Q: The target is the Phage-Barnase-EndoU-ColicinE5/D-RelE like nuclease 2 domain-containing protein from the TACK group.

Target sequence: MPFVFETAAYDGKIIRLTETQWLHVVFFHPELEGEQKKMKEVLENPEIVVRGATEDTKICYKFYPSTPVASKYLAVVVKVLDREGFIVTSYFTEGVRRGEVLWRKTAS

Starting antibody Fv: VH: EVQLVESGGGLVQPGGSLRLSCAASGFTFSKYIMTWVRQAPGKGLEWVSYIIKSSSLTYYADSVKGRFTISRDNSKNTLYLQMNSLRAEDTAVYYCARLTTTRSGKYLDVWGQGTLVTVSS VL: DIQMTQSPSSLSASVGDRVTITCQASQDIGKGLNWYQQKPGKAPKLLIYDASKLQTGVPSRFSGSGSGTDFTFTISSLQPEDIATYYCQQYGRLPLTFGQGTKVEIK

Predicted starting complex, target first:
């Protein structure tokens, strides 16, 4: 299965974006075309991580002052397995999903 | 006027190759996902392939994967379909179509008139 | 892949009749469904998108409804120029898939 990228996320897990999943993201969220680098940055250095719709999903968020749309948060949804995970989807959004906070960047 | 015009169809033997072209005009070609859709004689529509604006990502129906290659030249406003290892079941009219995306939908709003590919001994 | 099943495969009706075509998806596609008209020898033409929204320039006798897996396309009063094959097409999931078509003829 070819990968667009893989990276070690904020928690040390290896997270992968497959070509099929990238095609899905761009098809449904066309403003993300060309934004793979930001998606990687969100995984490596999120501001906040919340539980997704299921126990095995989480959503990583990061704020970007300059984006191709009005929404300034980039959300990256990840399905998490034991020591690895895969990007399920990604989109720009106005705010962070309500729910269980799994991780938050601490003020230095 | 928004227009798509296919060319390059014809008669070819099984195992042969053809290259289809689709000339686009009247819109900013580079901003759209482009597709190929085919229709066998007397049959329904079958999606074949699409290509995103940057040409970095392509998708193929399983029936053509590994044999067909979609490409685009944004400087020439042209979409291509390279068809190799052709089989009788590839006989169809091939349409190029533009995929328009809005907040409320994704749809094929502009189609060419098609070009016929016949694969026969 | 999502299978799209249209019913009926063909029908004949009189001018002025109400015509109904159904389309069933094998999985939930939300409102991600379009309807196309294809006249003999012509390319398909978009009529309805997002299950129920009328494309610009399409007569109001055409309508669509539904969500999830069950969708309906209606011609409220069939006209002679409506002789065509009608296709549903889903975009709720990749790959994009079409129904097998419904041929509409005048009695």
């Amino acid at each position: 299965m070819p990968f667009v990228f893989e990276t070690a996320a904020y928690d040390g897990k290896i997270i992968r974006l497959t070509e099929t999943q990238w095609l899905h993201v761009v098809f449904f969220h066309p403003e993300l075309e060309g934004e793979q680098k930001k998606m990687k940055e969100v995984l490596e250095n999120p501001e906040i991580v919340v539980r997704g719709a299921t126990e095995d999903t989480k959503i990583c968020y990061k704020f970007y002052p300059s984006t191709p749309v009005a929404s300034k948060y980039l959300a990256v949804v990840v399905k998490v397995l034991d020591r690895e995970g895969f990007i399920v989807t990604s989109y720009f959004t106005e705010g962070v999903r309500r729910g269980e906070v799994l991780w938050r960047k601490t003020a230095s | 006027e928004v227009q798509l015009v296919e060319s390059g169809g014809g008669l070819v033997q099984p195992g042969g190759s053809l290259r289809l072209s689709c000339a686009a005009s009247g819109f900013t070609f580079s901003k759209y996902i482009m597709t190929w859709v085919r229709q066998a004689p007397g049959k329904g529509l079958e999606w074949v392939s699409y290509i995103i604006k940057s040409s970095s990502l392509t998708y193929y129906a399983d029936s053509v994967k590994g044999r067909f290659t979609i490409s685009r030249d944004n400087s020439k406003n042209t979409l291509y379909l390279q068809m190799n290892s052709l089989r009788a079941e590839d006989t169809a009219v091939y349409y190029c179509a533009r995929l328009t995306t809005t907040r409320s939908g994704k749809y094929l709003d502009v189609w060419g008139q098609g070009t016929l590919v016949t694969v026969s001994s | 892949d999502i299978q799209m099943t249209q019913s009926p495969s063909s029908l004949s009706a009189s001018v002025g009749d109400r015509v109904t075509i159904t389309c069933q998806a094998s999985q939930d596609i939300g409102k991600g469904l379009n309807w196309y008209q294809q006249k003999p020898g012509k390319a398909p033409k978009l009529l309805i998108y997002d299950a129920s929204k009328l494309q610009t320039g399409v007569p109001s006798r055409f309508s669509g409804s539904g969500s999830g897996t069950d969708f309906t396309f209606t011609i409220s009063s069939l006209q002679p120029e409506d002789i065509a094959t009608y296709y549903c097409q889903q975009y709720g999931r990749l790959p994009l898939t079409f129904g097998q078509g419904t041929k509409v003829e005048i009695k």

A: All structures and binding outcomes here are computed predictions, with no measurements behind them.

Q: I number each chain sequentially, with H: for heavy, L: for light and no prefix for the target. What do H:I33→P, H:I52→L and L:Y91→D do?

A: They are predicted to be harmful, so the start remains the incumbent, the best design so far. They lie in CDR-H1, CDR-H2 and CDR-L3, respectively. Neither design is placed reliably on the target, so contacts cannot explain the difference.

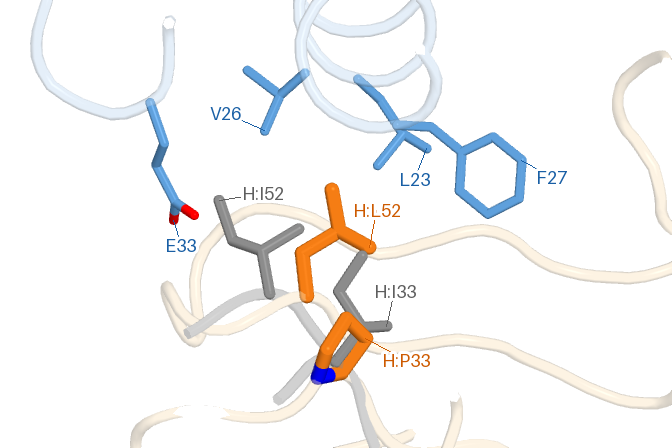
H:I52→L and H:I33→P are shown with old side chains in gray, new ones in orange, and target L23, V26, F27 and E33 in blue. These views use one predicted model apiece and draw its polar contacts as dashes; a bond that most other predictions lack is treated as absent in the text.

Q: What about H:I33→W, H:L57→Y and H:T101→N?

A: This design is expected to be a stronger binder and becomes the incumbent. It has a defined pose, with H:W33 lying against V26 and F27 and hydrogen bonding to E33. In CDR-H2, H:Y57 covers V4, E19, W22 and L23. In CDR-H3, H:N101 meets F27 and P30 and hydrogen bonds to the F27 backbone. Large rings plausibly suit this mostly helical, rather hydrophobic surface, though the substitutions share the credit.

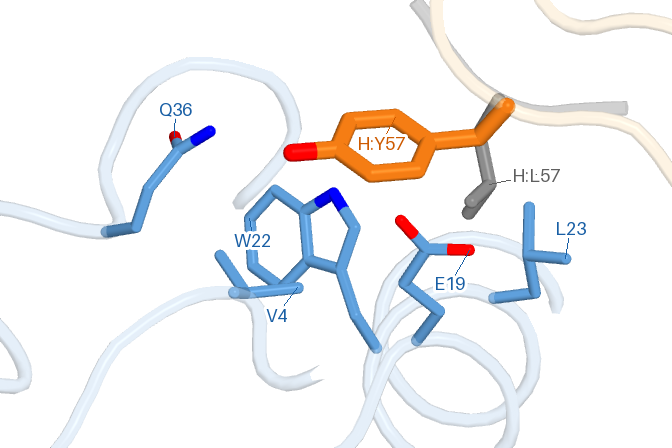
H:L57→Y is shown with target V4, E19, W22 and L23.

Q: How do H:L99→F and L:L94→Q fare?

A: They are expected to enhance affinity, and both are kept. H:F99 in CDR-H3 contacts F27, as the leucine does. In CDR-L3, L:Q94 keeps F27 but gives up H24 and F28. H:N101 trades its packing against F27 for a hydrogen bond to the V26 backbone, H:Y50 gains F27, and H:R103 loses its salt bridge to E31. The new contacts may outweigh the losses.

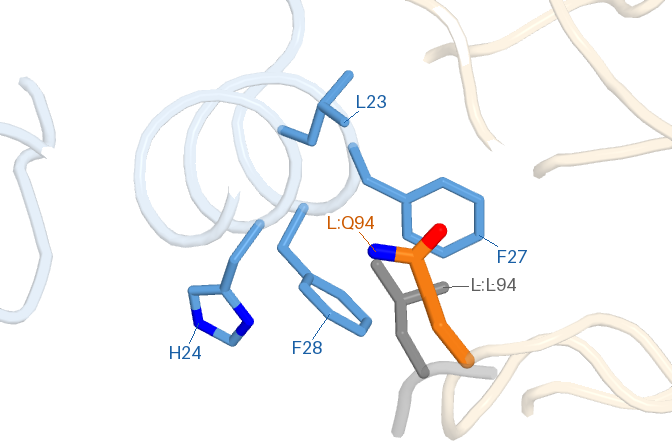
L:L94→Q is shown with target H24, F27 and F28.

Q: And H:T58→S with H:N101→T?

A: The pair is expected to reduce affinity and is dropped. H:58 in CDR-H2 only grazes L23 either way. H:T101 lacks the asparagine's bonds to the V26 and F27 backbone and hardly reaches P30, and H:K106 loses contact with F28. Threonine's shorter, branched side chain probably cannot reach that backbone.

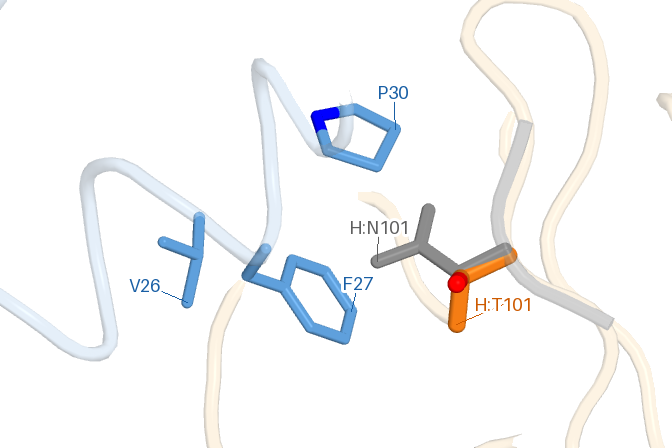
H:N101→T is shown with target V26, F27 and P30.

Q: What happens with H:K53→R, H:Y57→F and L:L96→E?

A: The result is expected to be a weaker binder, so the incumbent stays. H:R53 in CDR-H2 adds a salt bridge to E33, H:R103 regains its bridge to E31, and H:F57 keeps the tyrosine's partners. However, L:E96 in CDR-L3 puts a charge against F27 in place of leucine, and H:Y50 loses that ring. Burying a carboxylate may be costly, though the missing tyrosine hydroxyl could also matter.

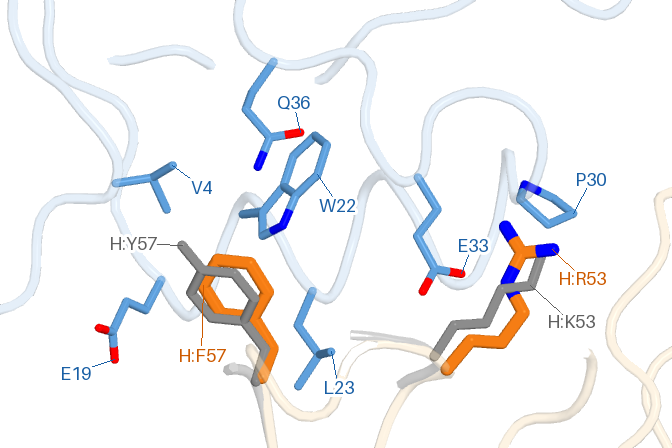
H:Y57→F and H:K53→R are shown with target V4, E19, W22, L23 and E33.

Q: What about H:K53→R with H:S54→I and H:T58→A?

A: These CDR-H2 substitutions are predicted to be helpful and carry forward. H:R53 keeps the lysine's contacts with E33 and adds the salt bridge, and H:R103 again pairs with E31. H:54 and H:58 still only brush E33 and L23, respectively. Charge pairing may contribute, but the arginine's effect is not isolated.

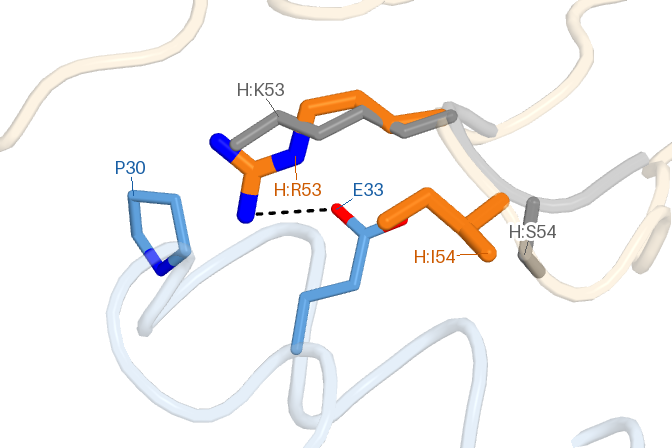
H:K53→R and H:S54→I are shown with target P30 and E33.

Q: What comes of H:R53→P and L:R93→N?

A: They are predicted to be harmful, and neither is kept. Proline still rests against E33 but loses the salt bridge and backbone hydrogen bond, consistent with its lack of charge and backbone NH. H:I52 also leaves E33. In CDR-L3, L:N93 grazes F28, where arginine has no steady partner.

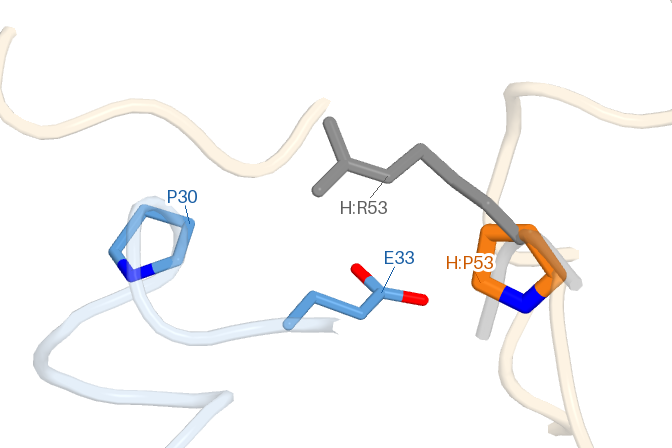
H:R53→P is shown with target P30 and E33.

Q: How do H:S55→G and L:Y91→L compare?

A: They are expected to enhance affinity, giving a new incumbent. H:G55 in CDR-H2 loses a faint contact with Q36. L:L91 skims only F27, whereas tyrosine also skims F28, and H:F99 comes away from F27. These losses do not explain the gain, although glycine might let the loop settle more comfortably.

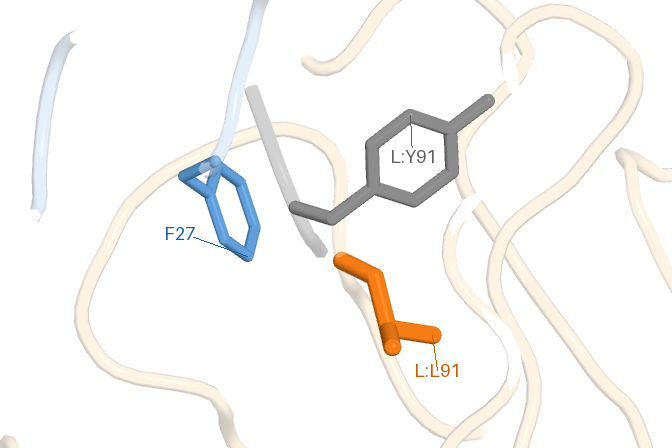
L:Y91→L is shown with target F27.

Q: And H:Y50→E, H:I54→K and L:Q94→Y?

A: This design is expected to be a far weaker binder and is set aside. In CDR-H2, H:E50 loses the tyrosine's contact with F27, and H:K54 keeps a backbone bond to E33 but not the packing that isoleucine now provides. L:Y94 still meets F27 and H:F99 regains it, but H:I52 and H:N101 both let go of V26. Poorer cover of V26 and F27 is a plausible cause.

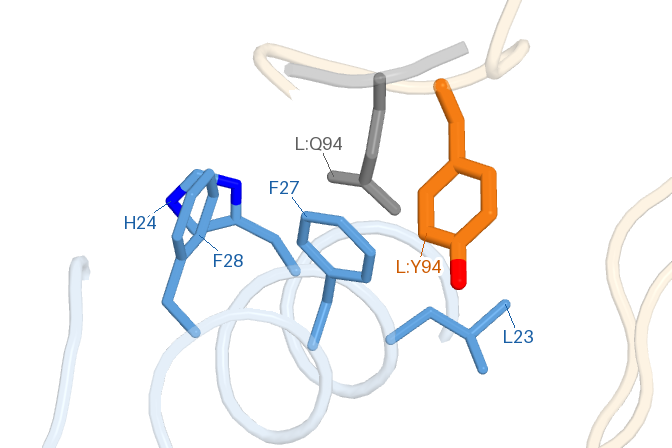
L:Q94→Y is shown with target L23, H24, F27 and F28.

Q: What do H:R53→Q, H:Y59→R and L:R93→K do?

A: They are expected to reduce affinity sharply, so the incumbent stands. Neutral H:Q53 loses the salt bridge to E33 and a hydrogen bond to that residue's backbone. In CDR-H2, H:R59 only brushes T20 and L23, where tyrosine sits against L23. L:K93 loses a faint touch on F27. The heavy-chain losses seem the likelier cause.

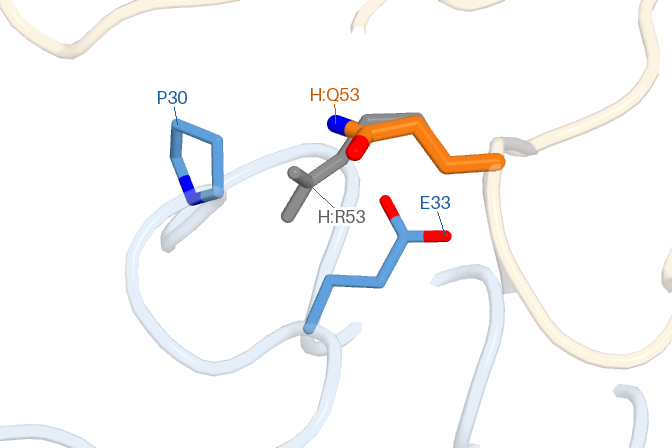
H:R53→Q is shown with target P30 and E33.

Q: How about H:I52→L, L:L91→Y and L:Q94→L?

A: Together they are predicted to be harmful and are dropped. H:L52 adds L23 to V26 and E33, L:Y91 sits more fully against F27, and L:L94 keeps that ring. Yet H:Y57 loses L23, and H:N101 loses its bond to the V26 backbone. The extra packing apparently does not repay those losses.

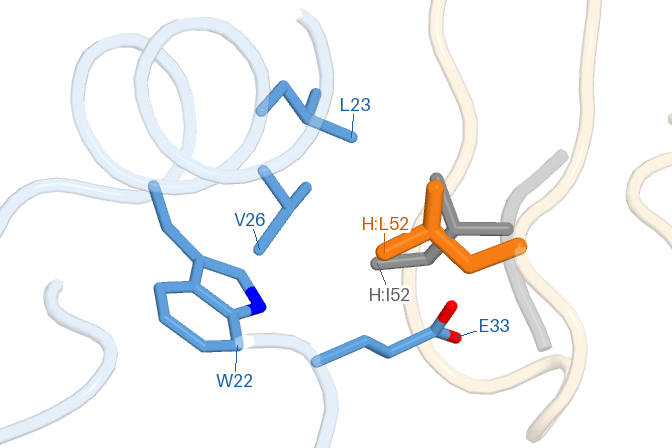
H:I52→L is shown with target W22, L23, V26 and E33.

Q: What happens with H:Y57→R, H:T102→D and L:L96→T?

A: A much weaker binder is expected, and the incumbent holds. H:R57 forms a salt bridge with E19 but gives up L23, and L:T96 no longer reaches F27. H:102 in CDR-H3 grazes P30 either way. Other residues gain contact with F27 and F28, but H:I52 and H:N101 lose V26, and H:I54 loses its bond to E33. The new charge pair seems a poor exchange for hydrophobic fit and hydrogen bonds.

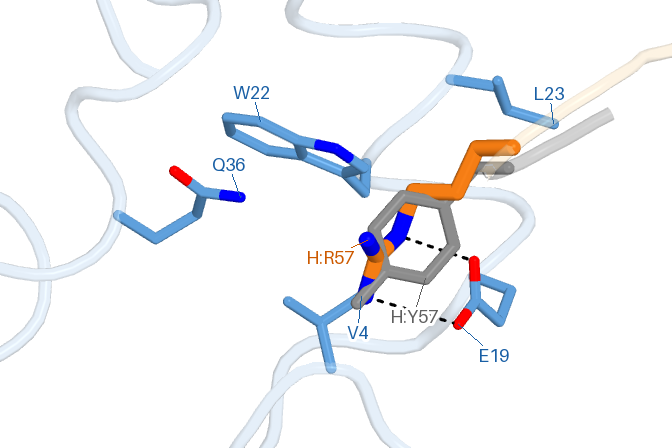
H:Y57→R is shown with target V4, E19, W22 and L23.

Q: And L:R93→Y with L:Q94→L?

A: The pair is expected to reduce affinity and is not kept. L:93 shifts its light touch from F27 to F28, L:L94 adds H24, and H:F99 regains F27. H:N101 again loses its V26 bond, as it does whenever L:Q94 is replaced, so the glutamine may support that bond indirectly.

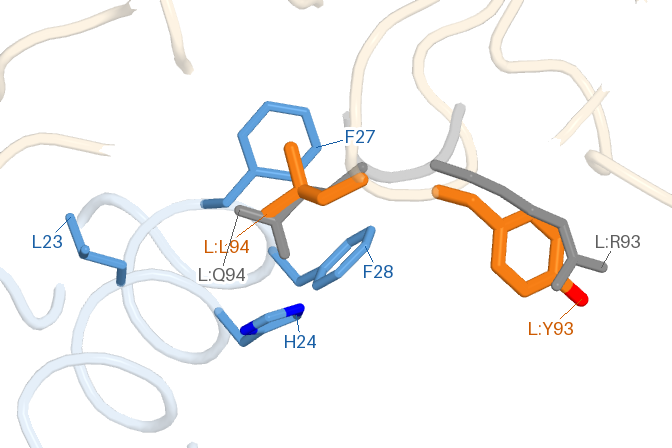
L:Q94→L and L:R93→Y are shown with target H24, F27 and F28.

Q: How do H:Y50→F and L:R93→Y fare?

A: They are predicted to be harmful, leaving the incumbent in place. H:F50 meets F27 as tyrosine does, and L:Y93 lies against F28 instead of skimming F27. These contacts do not explain the result, and either the lost hydroxyl or the new ring could be responsible.

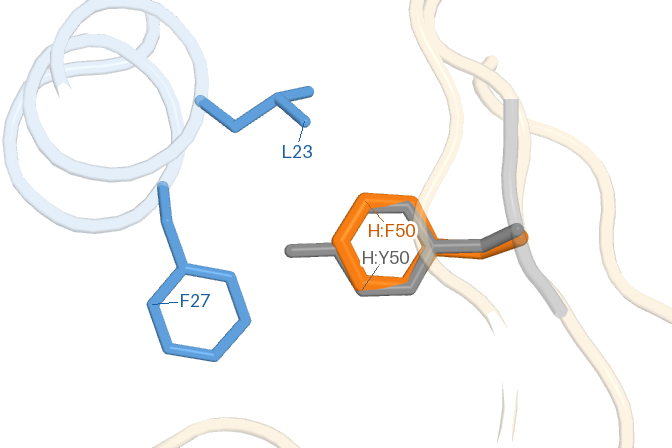
H:Y50→F is shown with target L23 and F27.

Q: What about H:R53→K and L:R93→A?

A: They are predicted to be harmless but bring no clear gain, so the incumbent stays. H:K53 keeps its packing and its own backbone's bond to E33, while losing the salt bridge and the bond to the E33 backbone. L:A93 only brushes F27 and F28, much as arginine brushes F27. The salt bridge therefore seems dispensable, unless the alanine offsets its loss.

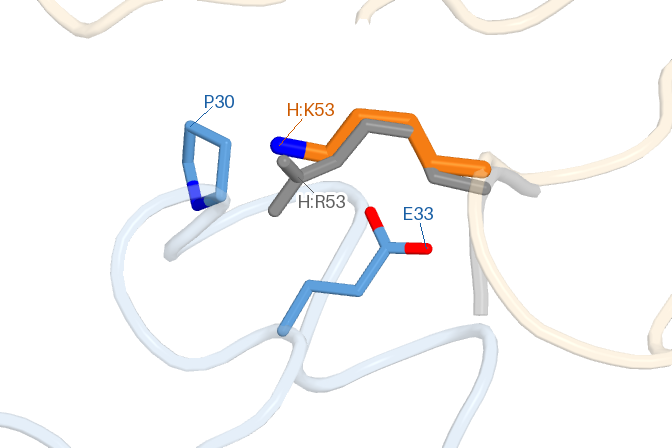
H:R53→K is shown with target P30 and E33.

Q: Which design is best overall?

A: It is the incumbent formed by adding H:S55→G and L:Y91→L, and it is expected to be a far stronger binder than the start, with a confidently predicted interface. It also carries H:I33→W, H:K53→R, H:S54→I, H:L57→Y, H:T58→A, H:L99→F, H:T101→N and L:L94→Q.

Final antibody Fv: VH: EVQLVESGGGLVQPGGSLRLSCAASGFTFSKYWMTWVRQAPGKGLEWVSYIIRIGSYAYYADSVKGRFTISRDNSKNTLYLQMNSLRAEDTAVYYCARFTNTRSGKYLDVWGQGTLVTVSS VL: DIQMTQSPSSLSASVGDRVTITCQASQDIGKGLNWYQQKPGKAPKLLIYDASKLQTGVPSRFSGSGSGTDFTFTISSLQPEDIATYYCQQLGRQPLTFGQGTKVEIK

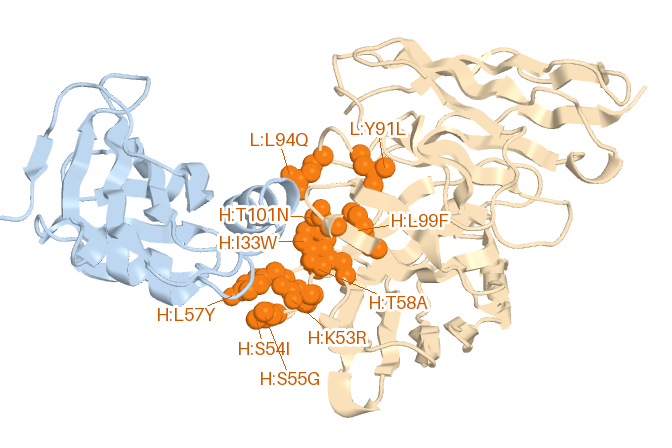
The whole final complex is shown with the target in pale blue, the binder in pale orange, and side chains that differ from the start as orange spheres.

Q: What does this target want from a binder?

A: The predictions favor aromatic and aliphatic cover for the helical patch of W22, L23, V26 and F27, supplied by H:W33, H:Y50, H:I52, H:Y57, H:Y59 and L:L96. They also favor an amide at H:101 that reaches the V26 and F27 backbone, along with glutamine at L:94. At the acidic edge, they favor arginine or lysine at H:53, with H:53 and H:54 bonding to E33 through their backbones and H:R103 pairing with E31.

They disfavor charges at H:50, H:57, H:59 and L:96, proline or glutamine at H:53, threonine at H:101 or L:96, and extra packing that costs the V26 hydrogen bond. Every design changes several residues at once, so each of these preferences remains an inference.